The target was chorismate lyase from Rhodogorgonaceae.

Target sequence: MTLRKHFISFYIINRSNLSKNLHNIPITWRLIIIGQGSFTQNLNSITGEKIYVELVSQKVKINRLNPLTNHTIRRVWIKNKQGNKLAFAESYWNQSDRFFANLTSEQPIGKSLIEFETDFYKEIQQIEYGHSYLLEKAFRTQEPIWSRKYSIWHDSRPIATIREFFSNELIKYLI

Starting minibinder sequence: SEERRERIGAFIYATERMIQKMERLLRQGYVTQEEVDYFYRVLAIIKSGKGSLDEYQDLVREAQRKLEEAQREAARRQ

This is the structural model for those sequences.
């Protein structure tokens, strides 16, 4: 399932223009999009509910000419206890990276990183706002979707890239 | 190509969502029929399939900007 190529962005905020365009993001969405910590733990705190991960796919992309560039692509739904989809996440990491070696199908990536008890931080690369038939059907909405892409950093190097697409349902927990 | 057809379909979907919202604003008296007709013209251009994908992206981006301006104006009058 390739949700990215069916997503029509109305506007894109890149890292280089983030501070200049922050006011274009509604205040309530800024808390979700700009937030540092674990997304699923933040959702747990906001909703007061356990947050579940449904694995859609996890694949290793093999580069026969340069296996050191082999990477994992993981796609998940993030859901509440009723089974409502709150977000879709697509994650990329180098296959050899030790931080993801024991990641289970039901475990959020952020929780796995916290278990290492070391410093990680998110660096926002891109924020998008647009329409996707597939995401809107899954989120049971007709409203455009906010999305962010960020890198996770450890020891001054990027260890993963994540793109998240957010259900409009999240806003009701913040107001 | 199939990729092109899928992309055109996505632009059509996005434009139809905008039209739905503009029609709601029209019924509420916040926009004119002329303002709504602009969006139908964008949809027709995309459905013709004669333009480039970059042109469709530009049209949809501008249409969204116009919709957001109309929504802000409607909210201000409330």
């Amino acid at each position: 399932m390739t949700l990215r190529k069916h997503f029509i962005s109305f506007y894109i905020i890149n890292r280089s223009n983030l501070s200049k365009n922050l006011h274009n993001i509604p205040i309530t969405w800024r808390l979700i999009i700009i937030g540092q910590g674990s997304f699923t733990q933040n959702l747990n705190s906001i909703t007061g509910e356990k947050i579940y991960v449904e694995l859609v796919s996890q694949k290793v992309k093999i580069n026969r000419l340069n296996p050191l560039t082999n990477h994992t692509i993981r796609r998940v739904w993030i859901k509440n206890k009723q089974g409502n989809k709150l977000a879709f996440a697509e994650s990329y990491w180098n296959q050899s990276d030790r931080f993801f070696a024991n990641l289970t199908s039901e475990q959020p990536i952020g929780k796995s990183l916290i278990e290492f008890e070391t410093d990680f931080y998110k660096e926002i690369q891109q924020i998008e706002y647009g329409h996707s038939y597939l995401l809107e059907k899954a989120f049971r909405t007709q409203e455009p979707i906010w999305s962010r892409k960020y890198s996770i950093w450890h020891d001054s190097r990027p260890i993963a890239t994540i793109r998240e697409f957010f259900s409009n349902e999240l806003i009701k927990y913040l107001i | 190509s199939e990729e092109r057809r899928e992309r055109i379909g996505a632009f059509i979907y996005a434009t139809e969502r905008m039209i739905q919202k503009m029609e709601r604003l029209l019924r509420q008296g916040y926009v004119t029929q002329e303002e709504v007709d602009y969006f139908y013209r964008v949809l027709a251009i995309i459905k013709s399939g004669k333009g480039s994908l970059d042109e469709y992206q530009d049209l949809v981006r501008e249409a969204q900007r116009k919709l957001e301006e109309a929504q802000r104006e409607a909210a201000r009058r409330q």

All structures and binding changes described here were computational predictions, not experimental observations.

In the first trial, the binder bearing arginine 17 to tyrosine and lysine 21 to histidine was predicted to form a far looser complex than the starting design, which remained the baseline. In helix 1, Arg17 had rested against target His131 and Gln142, while Lys21 formed a salt bridge with target Glu143. The variant could not be placed reliably. Losing two positive charges near target glutamates may have mattered, but neither mutation was isolated.

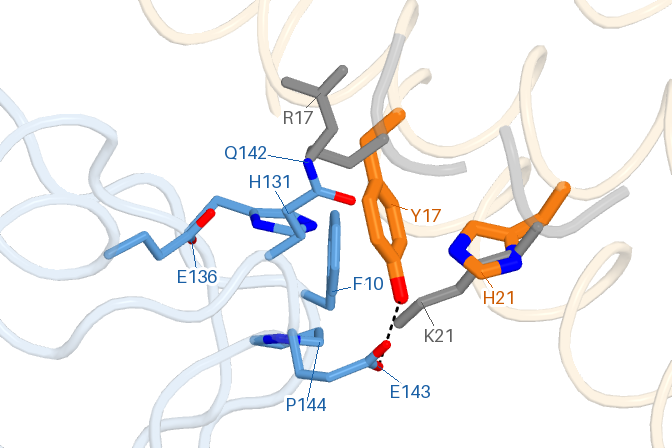
Arginine 17 to tyrosine and lysine 21 to histidine, with old side chains gray, new ones orange, and target residues, including His131, Gln142 and Glu143, blue. Throughout, dashed lines are the polar contacts of just the one model drawn; the text follows the consensus of the predictions, so the two can differ.

Binding was next evaluated for phenylalanine 11 to valine with arginine 17 to threonine, which greatly hurt predicted binding. Both helix 1 residues had met the target, Phe11 at Ile8 and Arg17 at His131 and Gln142. No dependable arrangement emerged, perhaps because the short, beta-branched replacements had less reach and suited a helix poorly.

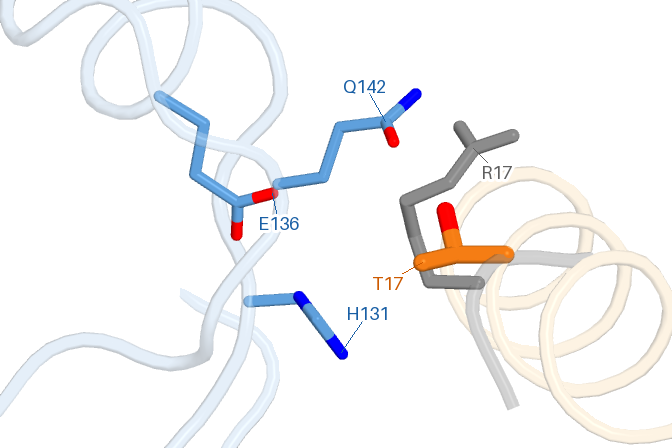
Arginine 17 to threonine, beside target His131, Glu136 and Gln142.

Modelled binding after alanine 14 to valine was weaker. This helix 1 position kept its contacts with target Ile8 and His131 and added Phe10, but binder Tyr13 no longer lay against target His131. The extra bulk may have gained one contact at a neighbor's expense.

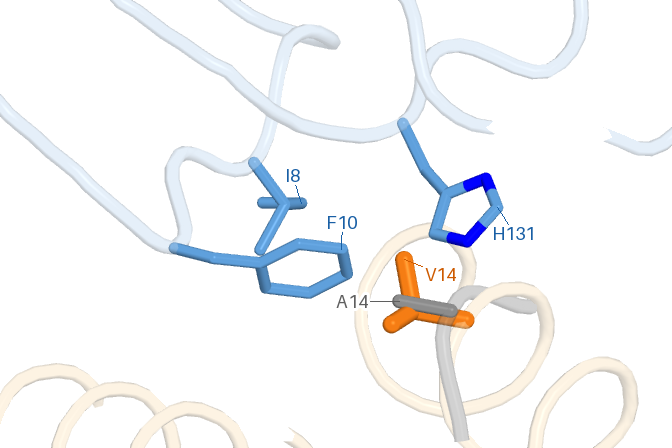
Alanine 14 to valine, among target Ile8, Phe10 and His131.

All told, the variant combining arginine 7 to leucine and glutamine 64 to valine was expected to bind far more weakly. Binder Arg7, in helix 1, had hydrogen-bonded to the backbone of target Lys5, and Gln64, in helix 3, had leaned on target Phe10. A leucine side chain could not supply that bond, but with no trustworthy structure and two simultaneous mutations, the cause stayed uncertain.

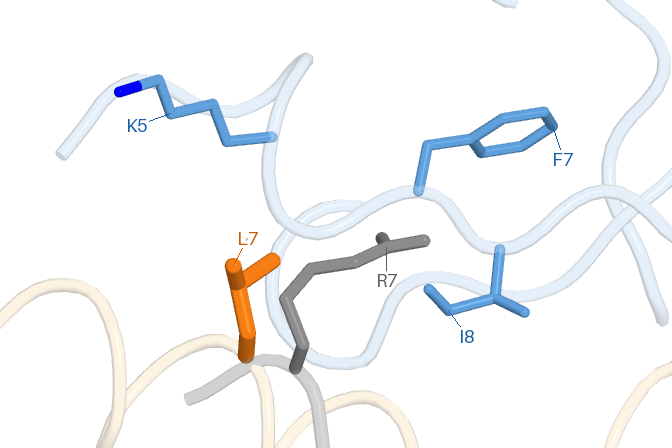
Arginine 7 to leucine, near target Lys5, Phe7 and Ile8.

Glutamate 68 to lysine was predicted to leave the binder holding the target less tightly. In helix 3, Glu68 had only grazed target Tyr11 and Tyr129, and lysine found no lasting partner. Elsewhere, target Phe10 lost its packing with binder Met18 and its backbone hydrogen bond with binder Arg61, suggesting that the charge reversal acted indirectly.

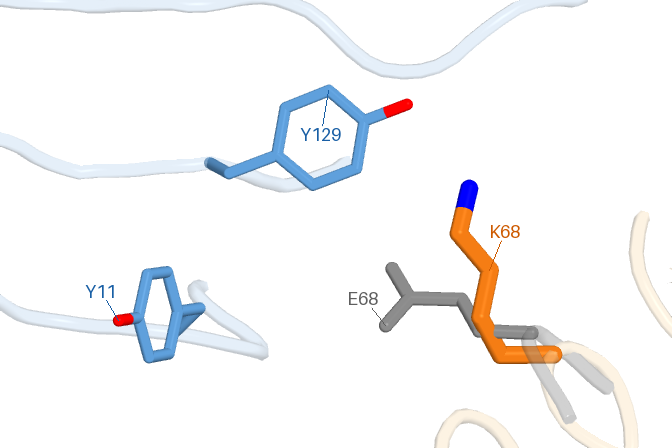
Glutamate 68 to lysine, with target Tyr11 and Tyr129.

Set against the baseline, tyrosine 13 to leucine fell far short in predicted binding. From helix 1, the tyrosine had lain against target His131, Tyr133 and Glu136 and hydrogen-bonded to that glutamate. The variant had no convincing placement, plausibly because leucine offered neither a broad ring nor a hydroxyl.

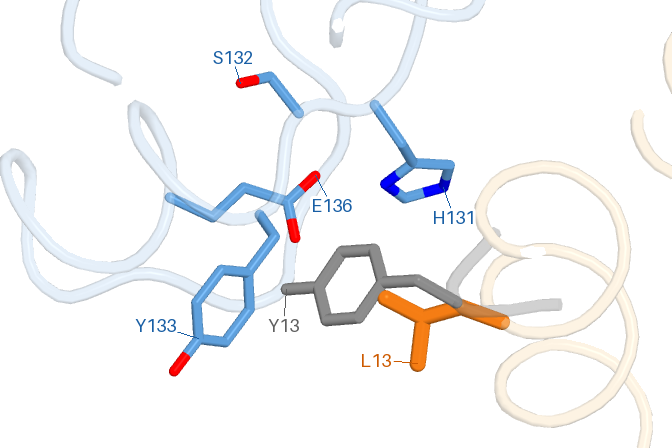
Tyrosine 13 to leucine, beside target His131, Tyr133 and Glu136.

With glutamate 6 to serine and phenylalanine 11 to valine, the computed complex was much looser than the baseline's. Binder Glu6 had both touched and hydrogen-bonded to target His6, while Phe11 covered target Ile8. Shortening both helix 1 side chains may have removed two footholds, although the resulting structure was too uncertain to confirm this.

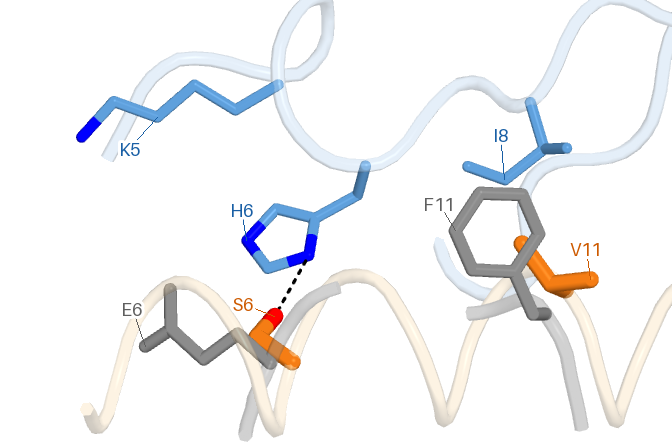
Glutamate 6 to serine and phenylalanine 11 to valine, with target Lys5, His6 and Ile8.

Phenylalanine 11 to methionine was evaluated alone, and it hurt predicted binding. The binder shifted, with Met11 meeting target Phe10 instead of Ile8. Binder Arg7 reached target Ile12, and Arg17 gained a salt bridge to target Glu136 and a hydrogen bond to the Gln142 backbone. However, binder Glu6 lost its packing against target His6, and Tyr13 lost its contact with target Tyr133 and its bond to Glu136. The rigid phenyl ring had perhaps kept helix 1 aligned.

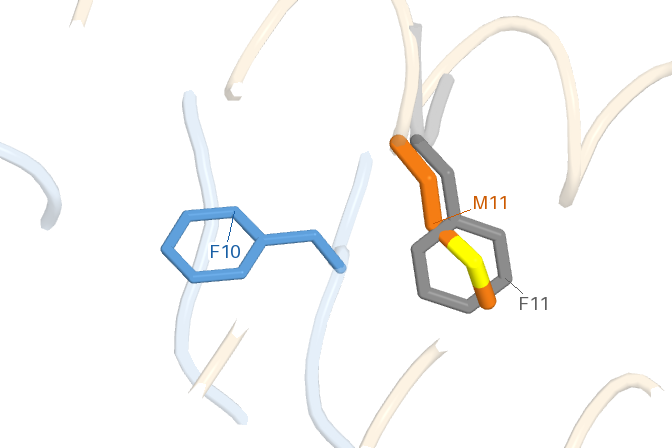
Phenylalanine 11 to methionine near target Phe10, with the old binder superimposed on the new pose.

Computed binding after glutamine 57 to isoleucine was weaker. The helix 3 glutamine had hydrogen-bonded to the backbone of target Ser9, whereas nonpolar isoleucine merely brushed target Ile8 and Ser9. Binder Arg61 picked up a bond to that backbone and settled against target Phe10, apparently without making up the loss.

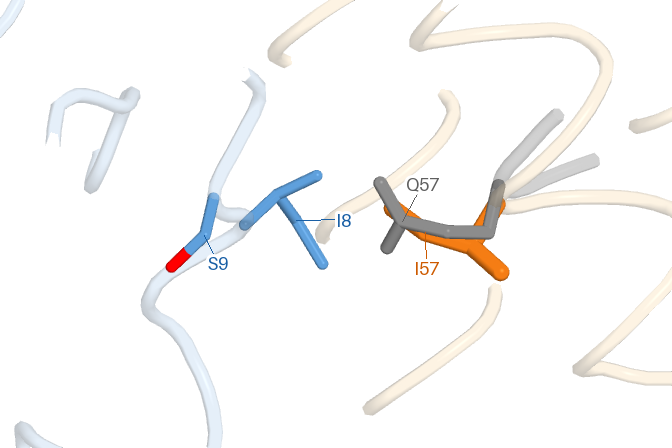
Glutamine 57 to isoleucine, beside target Ile8 and Ser9.

Overall, the glutamine 64 to tyrosine variant was predicted to bind more strongly, and it became the baseline. From helix 3, Tyr64 preserved the contact with target Phe10 and also reached Tyr129. Spanning two aromatic residues with a third ring seemingly outweighed the lost hydrogen bond between binder Arg61 and the target Phe10 backbone.

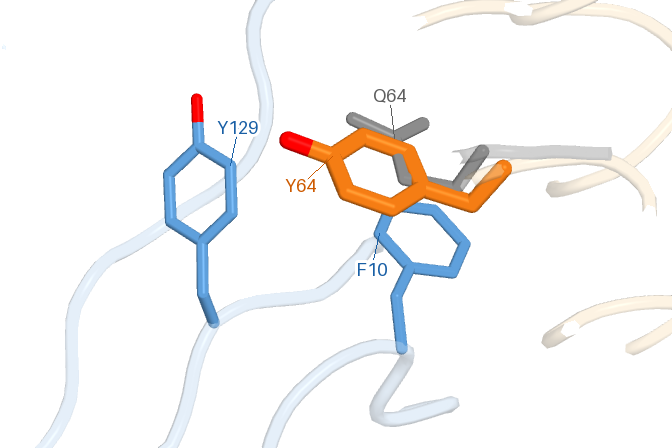
Glutamine 64 to tyrosine, with target Phe10 and Tyr129.

Arginine 17 to histidine was expected to leave this new baseline bound far less tightly. Histidine still met target His131 and Gln142, although binder Tyr13 lost a contact with target Ser132. These contacts hardly explained so large an effect; arginine's charge or length may have mattered.

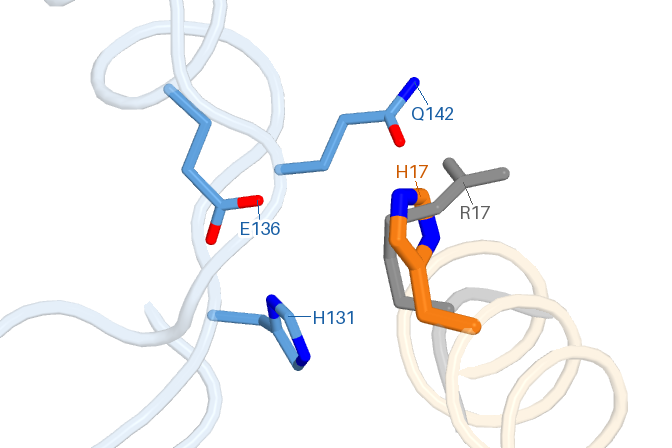
Arginine 17 to histidine, near target His131, Glu136 and Gln142.

The pairing of phenylalanine 11 to leucine and valine 60 to glycine greatly underperformed the baseline in modelled binding. Binder Leu11 still reached target Ile8, but Gly60, in helix 3, scarcely met target Phe10, where valine had packed. Lost hydrophobic surface and glycine's tendency to loosen helices were plausible causes, though the mutations were not separated.

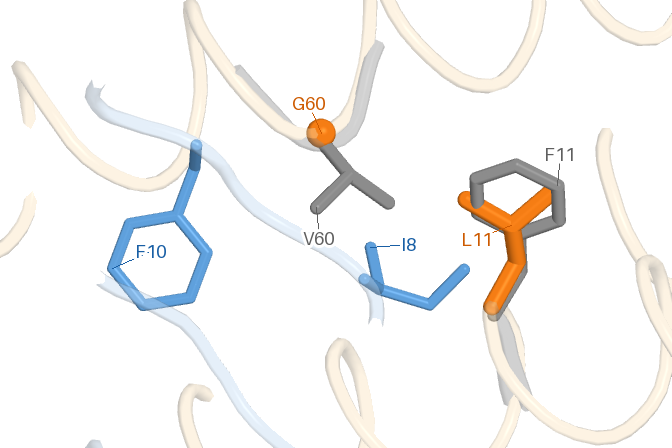
Phenylalanine 11 to leucine and valine 60 to glycine, with target Ile8 and Phe10.

The binder bearing glutamate 3 to aspartate and glutamine 20 to glutamate formed a tighter predicted complex, and both helix 1 mutations were carried forward. Binder Glu3 had lacked a stable partner, whereas Asp3 formed a salt bridge with target Lys5. Position 20 only skimmed target Gln142 before and after. The new ion pair offered an explanation, but neither mutation was tested alone.

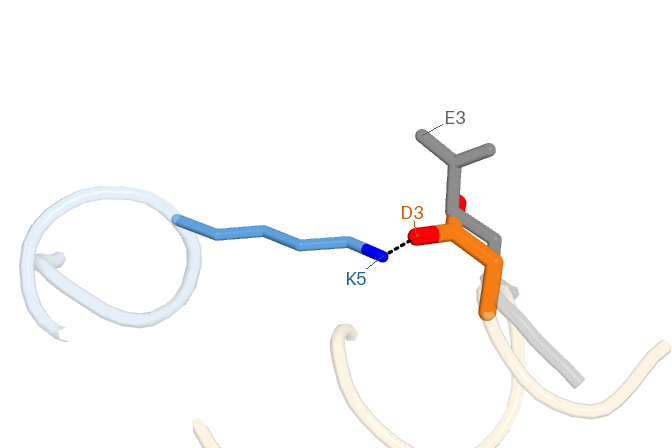
Glutamate 3 to aspartate, beside target Lys5.

Binding was then evaluated for arginine 7 to histidine, which improved predicted affinity and entered the baseline. Binder Arg7 had by then only a marginal contact with target Lys5, whereas His7 lay against target His6 and hydrogen-bonded to it. Binder Asp3 gained hydrogen bonds to the same histidine, including through its own backbone, and binder Glu6 traded packing there for a salt bridge with target Lys5. Removing a long, positive side chain may have let these acidic residues engage the loop more fully.

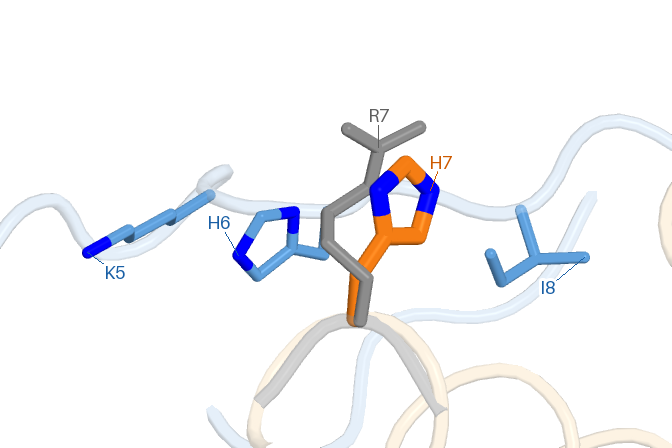
Arginine 7 to histidine, among target Lys5, His6 and Ile8.

Predicted binding after arginine 61 to valine was about the same, and the mutation was not kept. The helix 3 arginine had lightly touched target Ser9, Phe10 and Ile12, while valine sat against Phe10, apparently an even exchange.

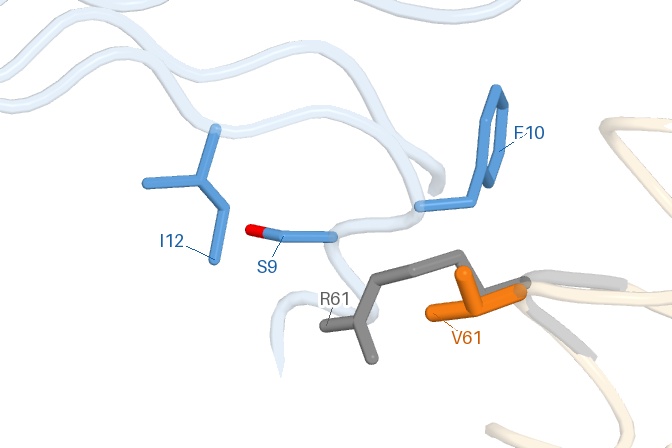
Arginine 61 to valine, with target Ser9, Phe10 and Ile12.

Taken together, phenylalanine 11 to tyrosine and arginine 17 to glutamate gave far weaker computed binding. Binder Phe11 had contacted target Ile8, and Arg17 target His131 and Gln142, but the variant's position could not be established. A hydroxyl at a hydrophobic contact, or a negative charge near target Glu136, could have been responsible.

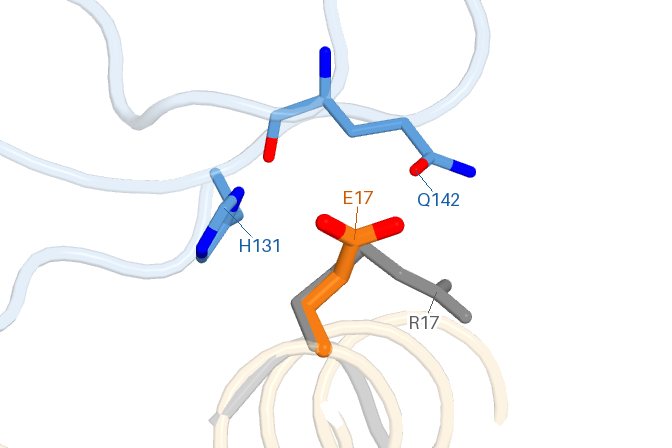
Arginine 17 to glutamate near target His131 and Gln142, with the variant superimposed on the earlier design's pose.

The best design overall carried glutamate 3 to aspartate, arginine 7 to histidine, glutamine 20 to glutamate and glutamine 64 to tyrosine, and was predicted to bind far better than the starting design.

Final sequence: SEDRREHIGAFIYATERMIEKMERLLRQGYVTQEEVDYFYRVLAIIKSGKGSLDEYQDLVREAYRKLEEAQREAARRQ

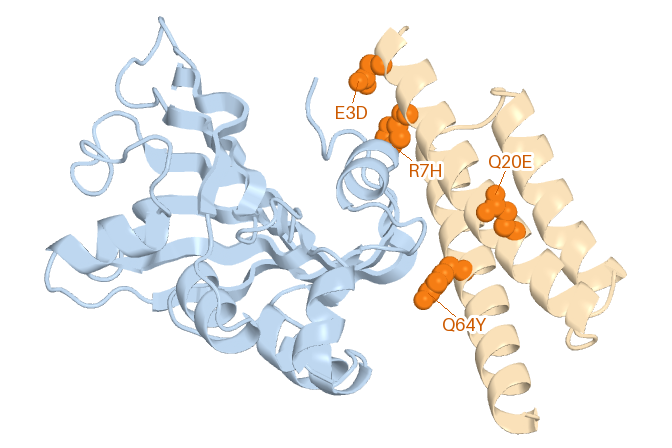
The whole final complex, with the target pale blue, the binder pale orange, and side chains differing from the start as orange spheres.

The predictions favored a binder that covered the target's strand residues Ile8, Phe10 and Tyr129 with fitted hydrophobic side chains: small Ala10 and Ala14, aromatic Phe11 and Tyr64, and nonpolar Met18 and Val60. At the target's Lys5 and His6 loop, they favored acidic Asp3 and Glu6 alongside the hydrogen-bonding ring of His7. Around target His131, Glu136 and Gln142, they favored the ring and hydroxyl of binder Tyr13 and the long, positive Arg17. Binder Lys21 paired with target Glu143, and Gln57 supplied a polar partner for the target Ser9 backbone. On the binder, the predictions argued against replacing Phe11, Tyr13 or Arg17, enlarging Ala14, making position 57 nonpolar or reversing the charge of Glu68, and, on the evidence of a paired mutation only, against glycine at position 60.